User: How does this starting minibinder sit on its target, a DUF4242 domain-containing protein from the Terrabacteria group?

Target: MAEYLVELYLPRADEATAQRREEQARLAAQQVTSEGTLVRYLQSIFVPEEETCFYLYEAASPDAVREAARRAQLPCDRVTEAISRPKGETPY

Starting design: SIPRRELLRLIREALEEYDIEYPIVVAWDEEPENEEEVGEEGRVLTIIARYEDEEGRYKVLIIEYIREGGRWRVREARIRKIEENN

Predicted structure:
């Protein structure tokens, strides 16, 4: 399992889309996993001043992430391998 | 890919400089799109640290490093306000 990032444009004032995409991302990943392809949605980070939203996944492959994103209707072309450090893993 | 030890050092240095505790950190590097890039020189590493400041406001520190002379050098660092996304 590795961690992956999907980076998407999201206009700064479009909170409704951000909320909808976050919910869809979580549900789609659960659905794809229930069908036998391991992918877990971890979180999103929306940076309105950058008009960018970052979606983090843990998955067996980038293709699993692409399938989850497709089902969540995220317009995803690139899936980049990332490293994340959740709160509590190290003091910083 | 950047070695994990060097990545953790860069993260630690950034968190200490900005006095950030217990963030969620995401880091990734990208291949250069510029035709003038060569090998590992000019690669960009990005670190995003999502945290809560002393006043309870959500912030993100965004640091871009560029690979130069066998080292990762800070090209840009900025702090942005973010909306709470759960």
């Amino acid at each position: 399992m590795a961690e992956y990032l999907v980076e998407l444009y999201l206009p700064r004032a479009d909170e409704a889309t951000a909320q909808r995409r976050e919910e869809q991302a979580r549900l789609a990943a659960q659905q794809v996993t229930s069908e036998g392809t391991l992918v877990r949605y971890l979180q999103s980070i929306f940076v309105p001043e950058e008009e960018t939203c970052f979606y983090l996944y843990e998955a067996a492959s980038p293709d699993a992430v692409r399938e989850a994103a497709r089902r969540a209707q995220l317009p995803c072309d690139r899936v980049t391998e990332a490293i994340s450090r959740p709160k509590g893993e190290t003091p910083y | 890919s950047i070695p994990r030890r060097e990545l953790l050092r860069l993260i630690r240095e950034a968190l200490e400089e900005y006095d950030i505790e217990y963030p969620i950190v995401v880091a990734w590097d990208e291949e250069p799109e510029n035709e003038e890039e060569v090998g590992e020189e000019g690669r960009v590493l990005t670190i995003i640290a999502r945290y809560e400041d002393e006043e309870g406001r959500y912030k993100v520190l965004i640091i871009e490093y560029i690979r130069e002379g066998g080292r990762w050098r800070v090209r840009e660092a900025r702090i942005r306000k973010i909306e709470e996304n759960n």

Expert: All structures and binding changes here are computed predictions, not measurements. The binder's first strand pairs with the target's backbone at Ile83 and Arg85. Binder Trp28, Ile48, Arg50 and Val60 cover a hydrophobic patch that includes target Leu5, Ile45, Val47 and Phe54. Beside it, binder Arg78 and Arg80 form salt bridges with the acidic stretch at target Glu49 and Glu50. Each trial mutates the template, meaning the best design so far.

User: Is binding gained or reduced with valine 26 to leucine?

Expert: Neither; predicted binding is about the same, so the template stays. In the binder's first strand, Val26 rests against target Leu56. The longer leucine also reaches target Ser84, while binder Leu15 loses touch with target Tyr92.

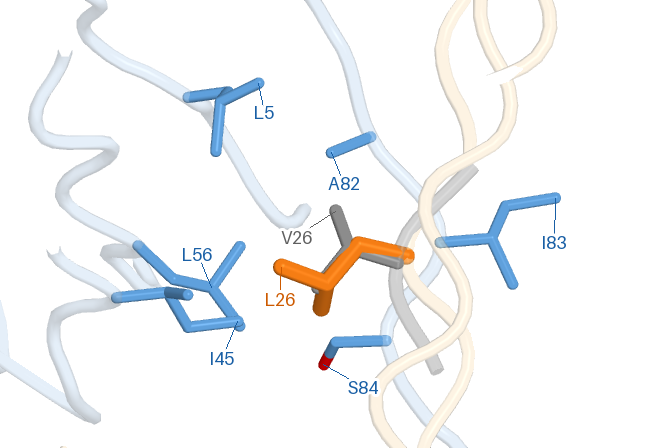
Valine 26 to leucine, with the old side chain gray, the new one orange and target residues, including Leu56 and Ser84, blue. Each close-up shows one of several predicted models, with close polar atoms joined by dashes; the text follows the consensus of the predictions, so the two can differ.

User: Characterise the effect of arginine 50 to phenylalanine.

Expert: Favourable: predicted binding improves greatly, and this becomes the template. Arg50, in the binder's second strand, lies against target Ile45; phenylalanine meets both Ile45 and Phe54. An aromatic ring probably suits this greasy patch better than a charge does. The pose also shifts, and binder Trp28 gains a backbone hydrogen bond with target Glu81.

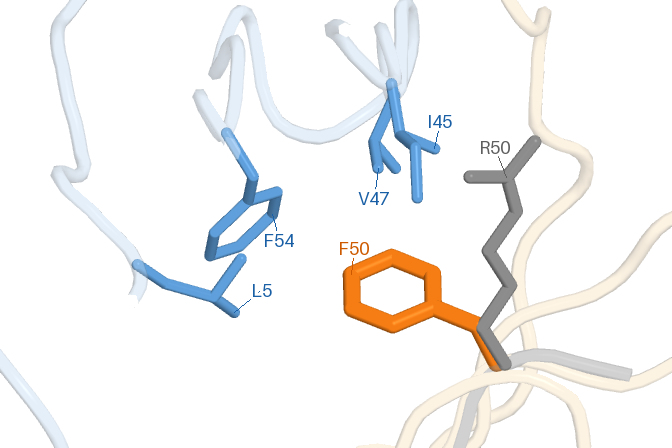
Arginine 50 to phenylalanine near target Ile45 and Phe54, with the old binder laid onto the new pose.

User: What's the verdict on proline 23 to glutamate with glutamate 33 to aspartate?

Expert: Neutral. Modelled binding hardly changes, and neither loop mutation is kept. Binder Glu23 makes a backbone hydrogen bond with target Arg85, which proline only grazes, but the shorter Asp33 loses the salt bridge to target Arg78. The pose shifts, trading some first-strand backbone bonds for others.

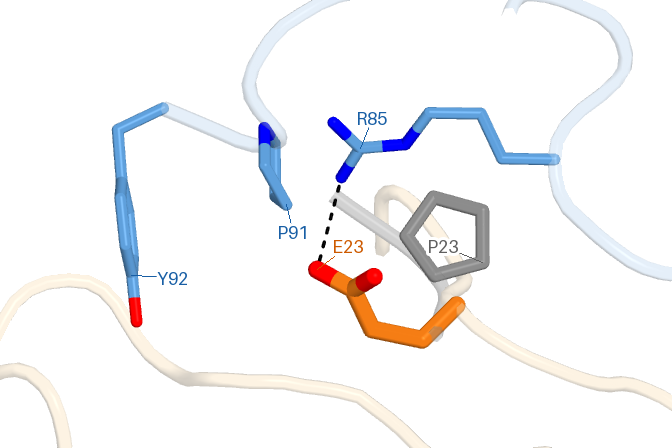
Proline 23 to glutamate beside target Arg85, Pro91 and Tyr92.

User: Does tryptophan 28 to tyrosine retain, exceed or fall short of the template's binding?

Expert: It falls short in the prediction. Binder Trp28 hydrogen-bonds to target Glu81 and lies across Glu81, Ala82 and Ile83. The smaller tyrosine keeps only the Ile83 contact, which may leave the first strand less well anchored.

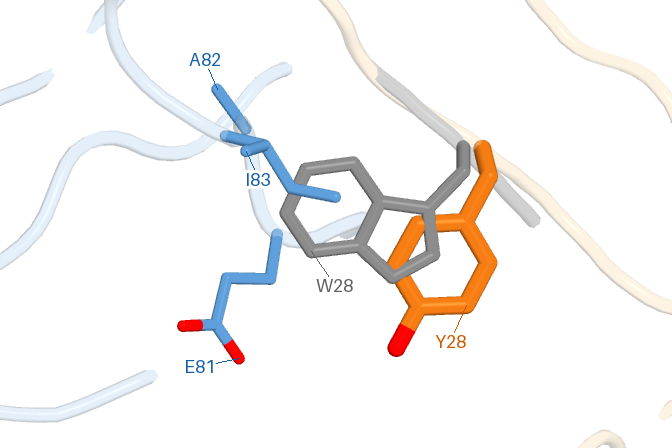
Tryptophan 28 to tyrosine beside target Glu81, Ala82 and Ile83.

User: Is binding gained or reduced with tyrosine 22 to asparagine plus asparagine 85 to serine?

Expert: Neither; computed binding stays level, and the template stands. Binder Asn22 hydrogen-bonds to target Lys87, where tyrosine has no lasting partner. In the binder's fifth strand, Ser85 preserves asparagine's hydrogen bonding to target Ser44 and adds further contact there, so either small polar residue seems to serve.

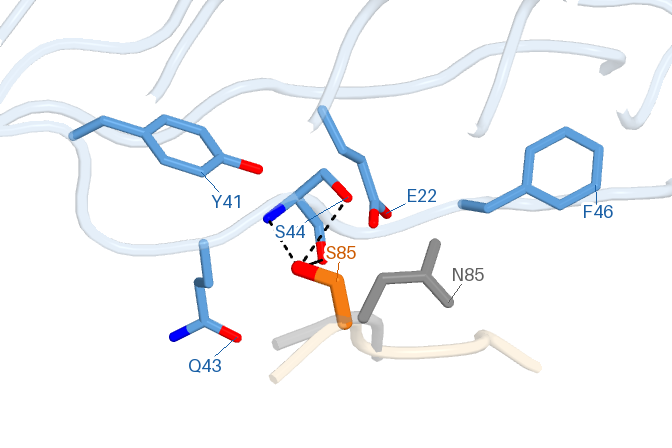
Asparagine 85 to serine near target Gln43, Ser44 and Phe46.

User: Characterise the effect of phenylalanine 50 to leucine with glutamate 83 to aspartate.

Expert: Unfavourable: predicted binding suffers badly. Binder Leu50 still touches target Ile45 but no longer reaches Phe54. Binder Asp83 keeps glutamate's contacts with target Phe46 and Pro48, though nearby binder Asn85 loses its backbone bond to target Ser44. The missing ring is the likelier cause, but the pair doesn't isolate it.

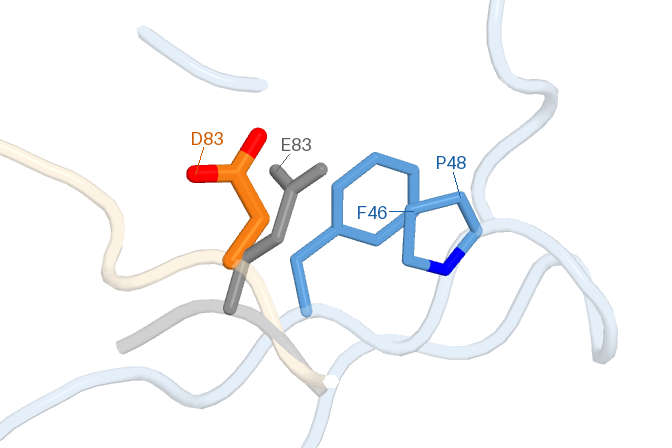
Glutamate 83 to aspartate beside target Phe46 and Pro48.

User: What's the verdict on aspartate 29 to glutamate with arginine 78 to proline?

Expert: Unfavourable, with far weaker predicted binding. In the template, binder Asp29 forms a salt bridge with target Arg78, and the binder's own Arg78 with target Glu50. The variant cannot be placed reliably, so its contacts are unknown. Proline removes a charge and a backbone hydrogen bond donor, and may disrupt the binder's fourth strand.

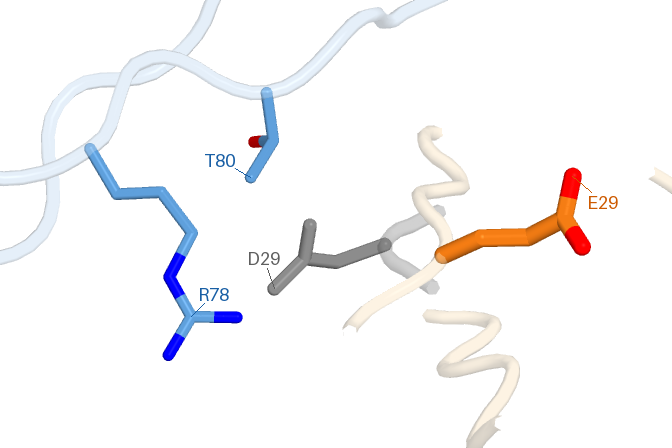
Aspartate 29 to glutamate near target Arg78 and Thr80, with the variant laid onto the earlier design's pose.

User: Does arginine 4 to isoleucine with asparagine 86 to aspartate retain, exceed or fall short of the template's binding?

Expert: It is predicted to fall far short. Binder position 4, in the helix, has no stable target contact either way. The binder's terminal Asn86 brushes target Glu22, Arg26 and Gln43, and aspartate loses that light touch. Repulsion from Glu22 is possible, but the contacts don't explain so large a drop.

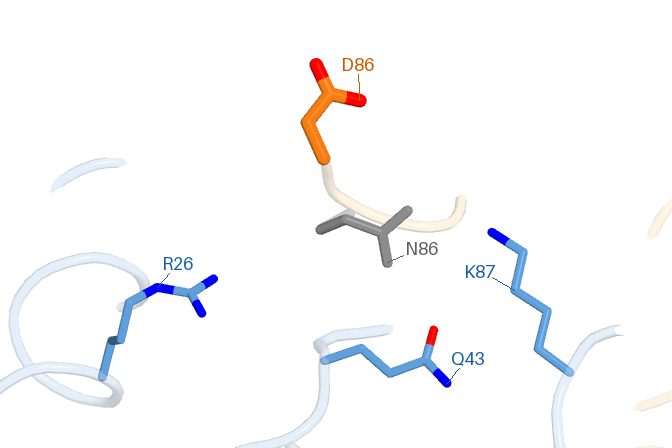
Asparagine 86 to aspartate with target Arg26, Gln43 and Lys87.

User: Is binding gained or reduced with tyrosine 22 to asparagine alone?

Expert: Neither; it's essentially unchanged in the model, so tyrosine stays. Here neither residue holds on to the target, suggesting that this binder loop position contributes little.

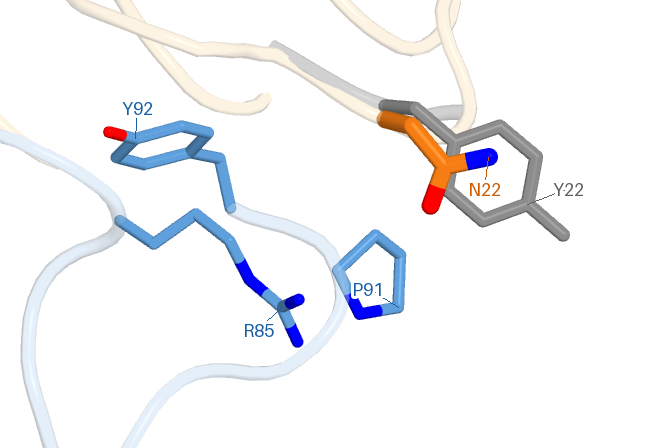
Tyrosine 22 to asparagine with target Arg85, Pro91 and Tyr92.

User: Characterise the effect of tryptophan 28 to lysine with isoleucine 48 to tyrosine.

Expert: Favourable: predicted binding improves, and both mutations enter the template. Binder Lys28 gives up tryptophan's contacts with target Glu81, Ala82 and Ile83 for a salt bridge with target Glu7. Binder Tyr48 sits against target Phe54 as isoleucine does, now offering an aromatic ring. The pose shifts, with binder Val25 taking over from Val26 in the backbone bond to target Ile83. Charge pairing, ring packing or both could be responsible.

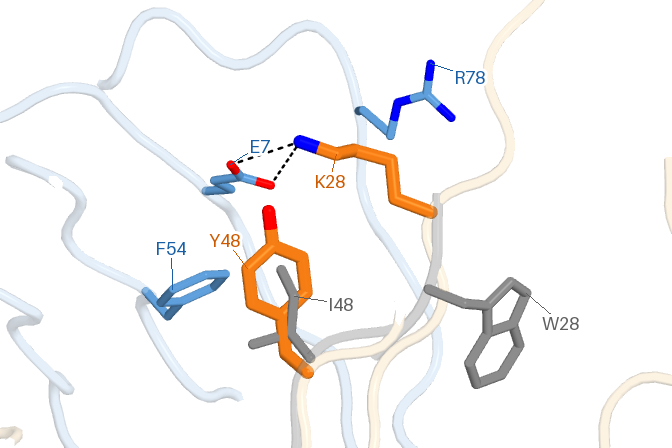
Tryptophan 28 to lysine and isoleucine 48 to tyrosine near target Glu7 and Phe54, with the old binder laid onto the new pose.

User: What's the verdict on arginine 80 to proline?

Expert: Neutral. Expected binding is much the same, and arginine stays. In the binder's fourth strand, proline keeps the contact with target Val47 but forfeits the salt bridges to Glu49 and Glu50. The pose shifts and binder Arg4 gains hydrogen bonds to target Ser84, so those bridges may be dispensable or compensated for.

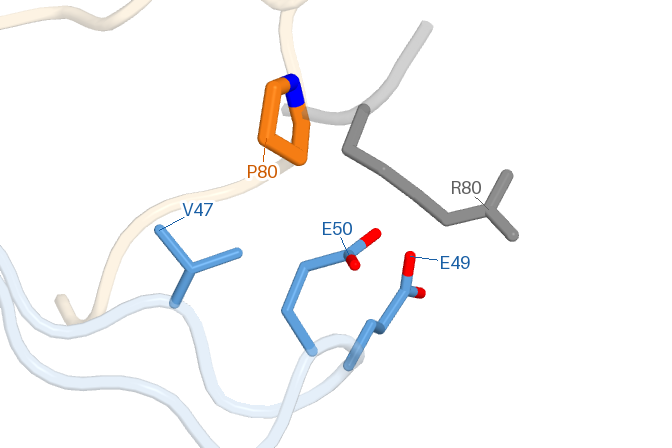
Arginine 80 to proline near target Val47, Glu49 and Glu50.

User: Does glutamate 83 to tyrosine with glutamate 84 to isoleucine retain, exceed or fall short of the template's binding?

Expert: It exceeds it in the prediction, and both are carried forward. In the binder's fifth strand, Tyr83 keeps the backbone bond to target Phe46 and the contact with Pro48, though not the packing against Phe46. Binder Ile84 settles against target Gln43, which glutamate only skims. Shedding negative charges near an acidic target may help, as may isoleucine's preference for strands; neither mutation can be credited alone.

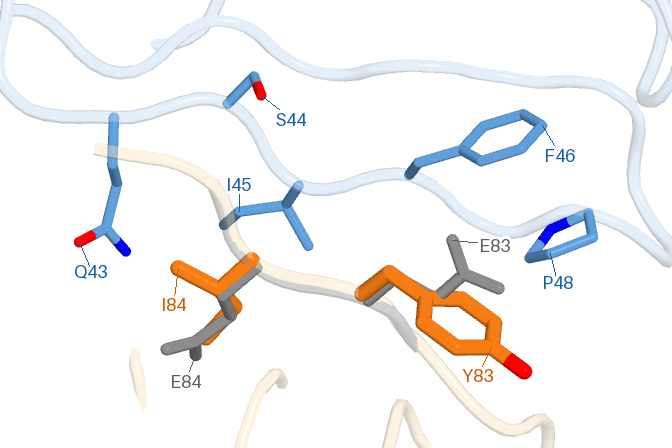
Glutamate 83 to tyrosine and glutamate 84 to isoleucine along target Gln43, Phe46 and Pro48.

User: Is binding gained or reduced with leucine 7 to valine plus isoleucine 11 to phenylalanine?

Expert: Reduced, according to the model. Both original residues sit in the binder's helix and lightly brush target Ile83; valine still does, while phenylalanine has no lasting contact. Binder Arg12 also leaves target Tyr92. The helix may pack differently within the binder, but these small contact changes don't settle the cause.

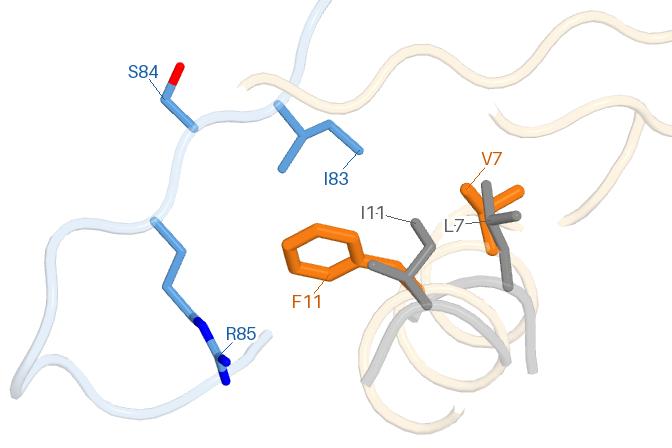
Leucine 7 to valine and isoleucine 11 to phenylalanine with target Ile83, Ser84 and Arg85.

User: Characterise the effect of arginine 80 to leucine with asparagine 85 to lysine.

Expert: Neutral: computed binding is practically unaltered, and neither is adopted. Binder Leu80 still lies against target Val47, Glu49 and Glu50, without arginine's salt bridges. Binder Lys85 keeps the backbone bond to target Ser44 and adds a salt bridge with Glu22. The changes may cancel, or each may matter little.

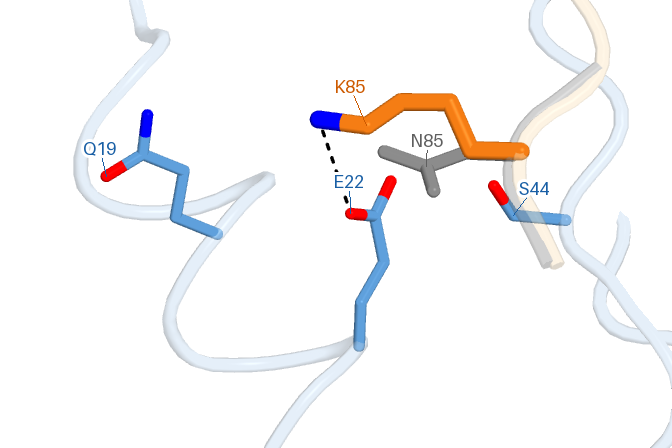
Asparagine 85 to lysine near target Gln19, Glu22 and Ser44.

User: What's the verdict on aspartate 29 to glutamate with arginine 78 to lysine?

Expert: Neutral. Predicted binding holds steady, and so does the template. Binder position 29 only grazes target Arg78 with either acid, and binder Lys78 preserves the salt bridge to target Glu50. This points to proline as the problem in the earlier pairing with Glu29, although the template has since changed.

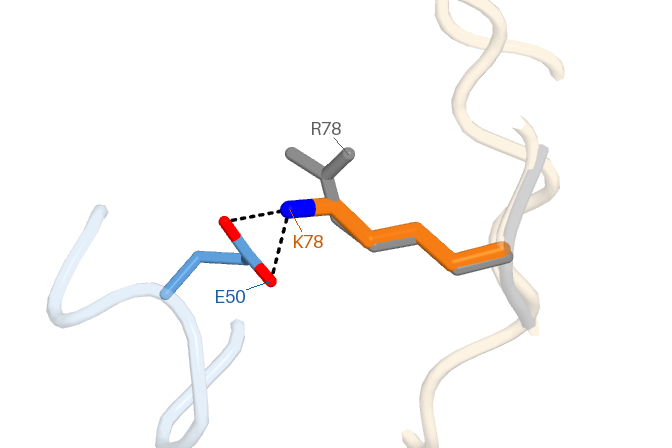
Arginine 78 to lysine beside target Glu50.

User: Does phenylalanine 50 to aspartate with arginine 80 to phenylalanine retain, exceed or fall short of the template's binding?

Expert: It falls far short in the prediction, with no trustworthy placement on the target. Aspartate puts a charge where binder Phe50 covers target Ile45 and Phe54, and phenylalanine cannot replace binder Arg80's salt bridges. Since position 80 tolerates other uncharged residues, the cost of burying aspartate is the likelier explanation.

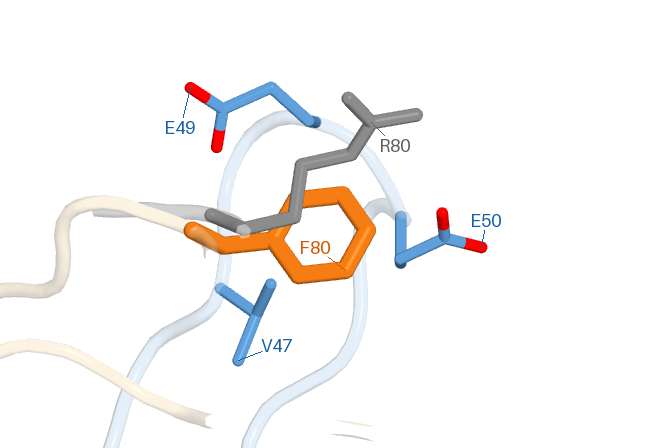
Arginine 80 to phenylalanine with target Val47, Glu49 and Glu50.

User: Is binding gained or reduced with phenylalanine 50 to methionine plus isoleucine 84 to asparagine?

Expert: Reduced, as modelled. Binder Met50, like leucine, touches target Ile45 but misses Phe54. Binder Asn84 only skims target Gln43, where isoleucine packs. Either loss could matter, though hydrophobicity alone again seems insufficient at position 50.

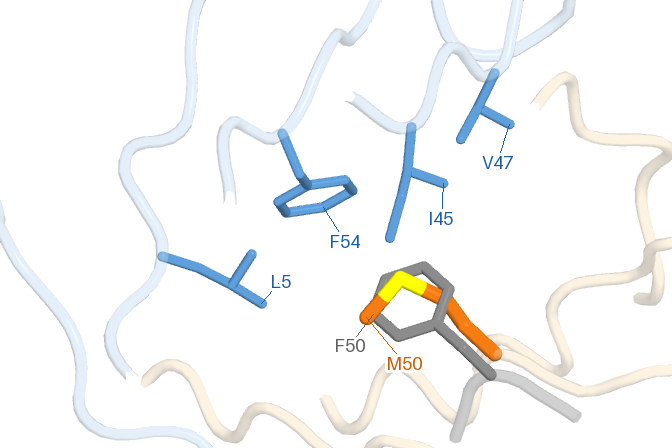
Phenylalanine 50 to methionine near target Ile45, Val47 and Phe54.

User: Characterise the effect of valine 26 to alanine with isoleucine 84 to valine.

Expert: Neutral: expected binding is about equal, so the template remains. Binder Ala26 gives up most of valine's packing against target Leu5, Thr80 and Ala82. Binder Val84 keeps the contact with target Gln43 and adds Ile45. With leucine also tolerated earlier, size seems to matter little at position 26.

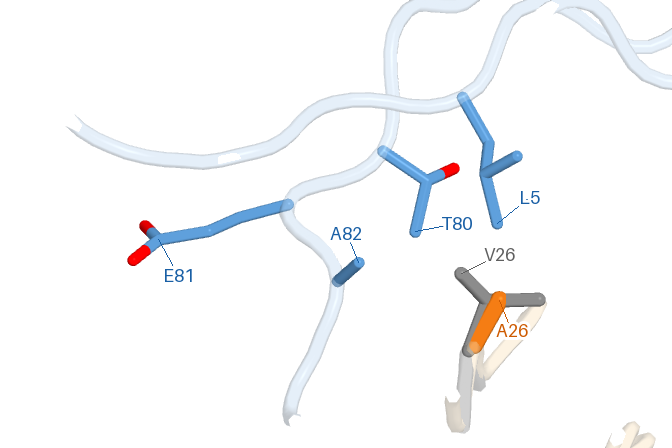
Valine 26 to alanine near target Leu5, Thr80 and Ala82.

User: What's the verdict on isoleucine 11 to phenylalanine with arginine 80 to lysine?

Expert: Unfavourable, with weaker predicted binding. Binder Phe11 loses isoleucine's faint contact with target Ile83, and binder Lys80 keeps the salt bridge to target Glu49 but not Glu50. The first strand's pairing changes, and binder Asp29 comes near the like-charged target Glu7. Both variants containing Phe11 rank lower, making its bulk a suspect, though it never appears alone.

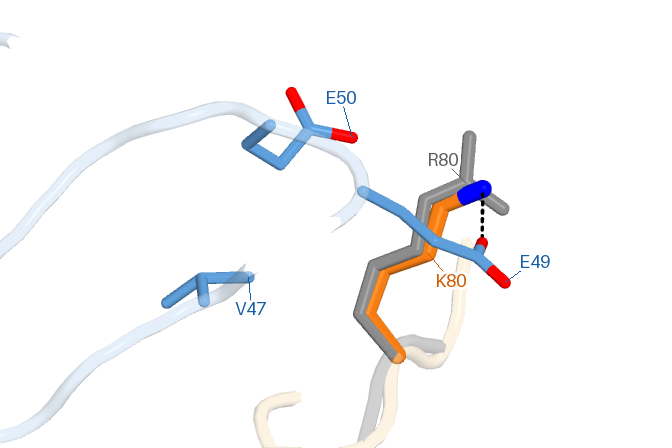
Arginine 80 to lysine near target Val47, Glu49 and Glu50.

User: Which design ranks best overall?

Expert: The one combining arginine 50 to phenylalanine, tryptophan 28 to lysine, isoleucine 48 to tyrosine, glutamate 83 to tyrosine and glutamate 84 to isoleucine. Its predicted binding is far better than the starting design's, and its interface is modelled with confidence.

Final design: SIPRRELLRLIREALEEYDIEYPIVVAKDEEPENEEEVGEEGRVLTIYAFYEDEEGRYKVLIIEYIREGGRWRVREARIRKIYINN

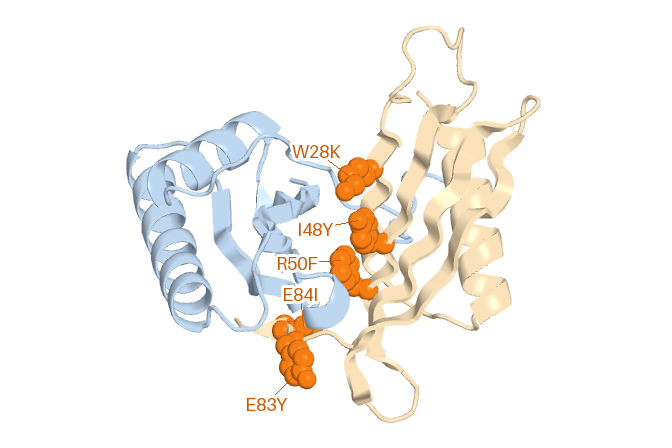
The whole final complex, with the target pale blue, the binder pale orange and side chains that differ from the start as orange spheres.

User: What does this target want from a binder?

Expert: Most clearly, the predictions favour phenylalanine at binder position 50, spanning target Ile45 and Phe54. They also favour two pairs: binder Lys28 and Tyr48, facing target Glu7 and Phe54, and binder Tyr83 and Ile84, against target Pro48 and Gln43. Backbone hydrogen bonds flank this centre, from binder Val25 to target Ile83 and from binder Tyr83 and Asn85 to target Phe46 and Ser44. A positive side chain at binder position 78 appears to suit target Glu50, while binder positions 22, 26, 80 and 85 accept some variety.

The predictions argue against charged or aliphatic replacements for binder Phe50. On the evidence of paired mutations only, they also disfavour proline at binder position 78, phenylalanine at 11, and isoleucine at 4 combined with aspartate at 86.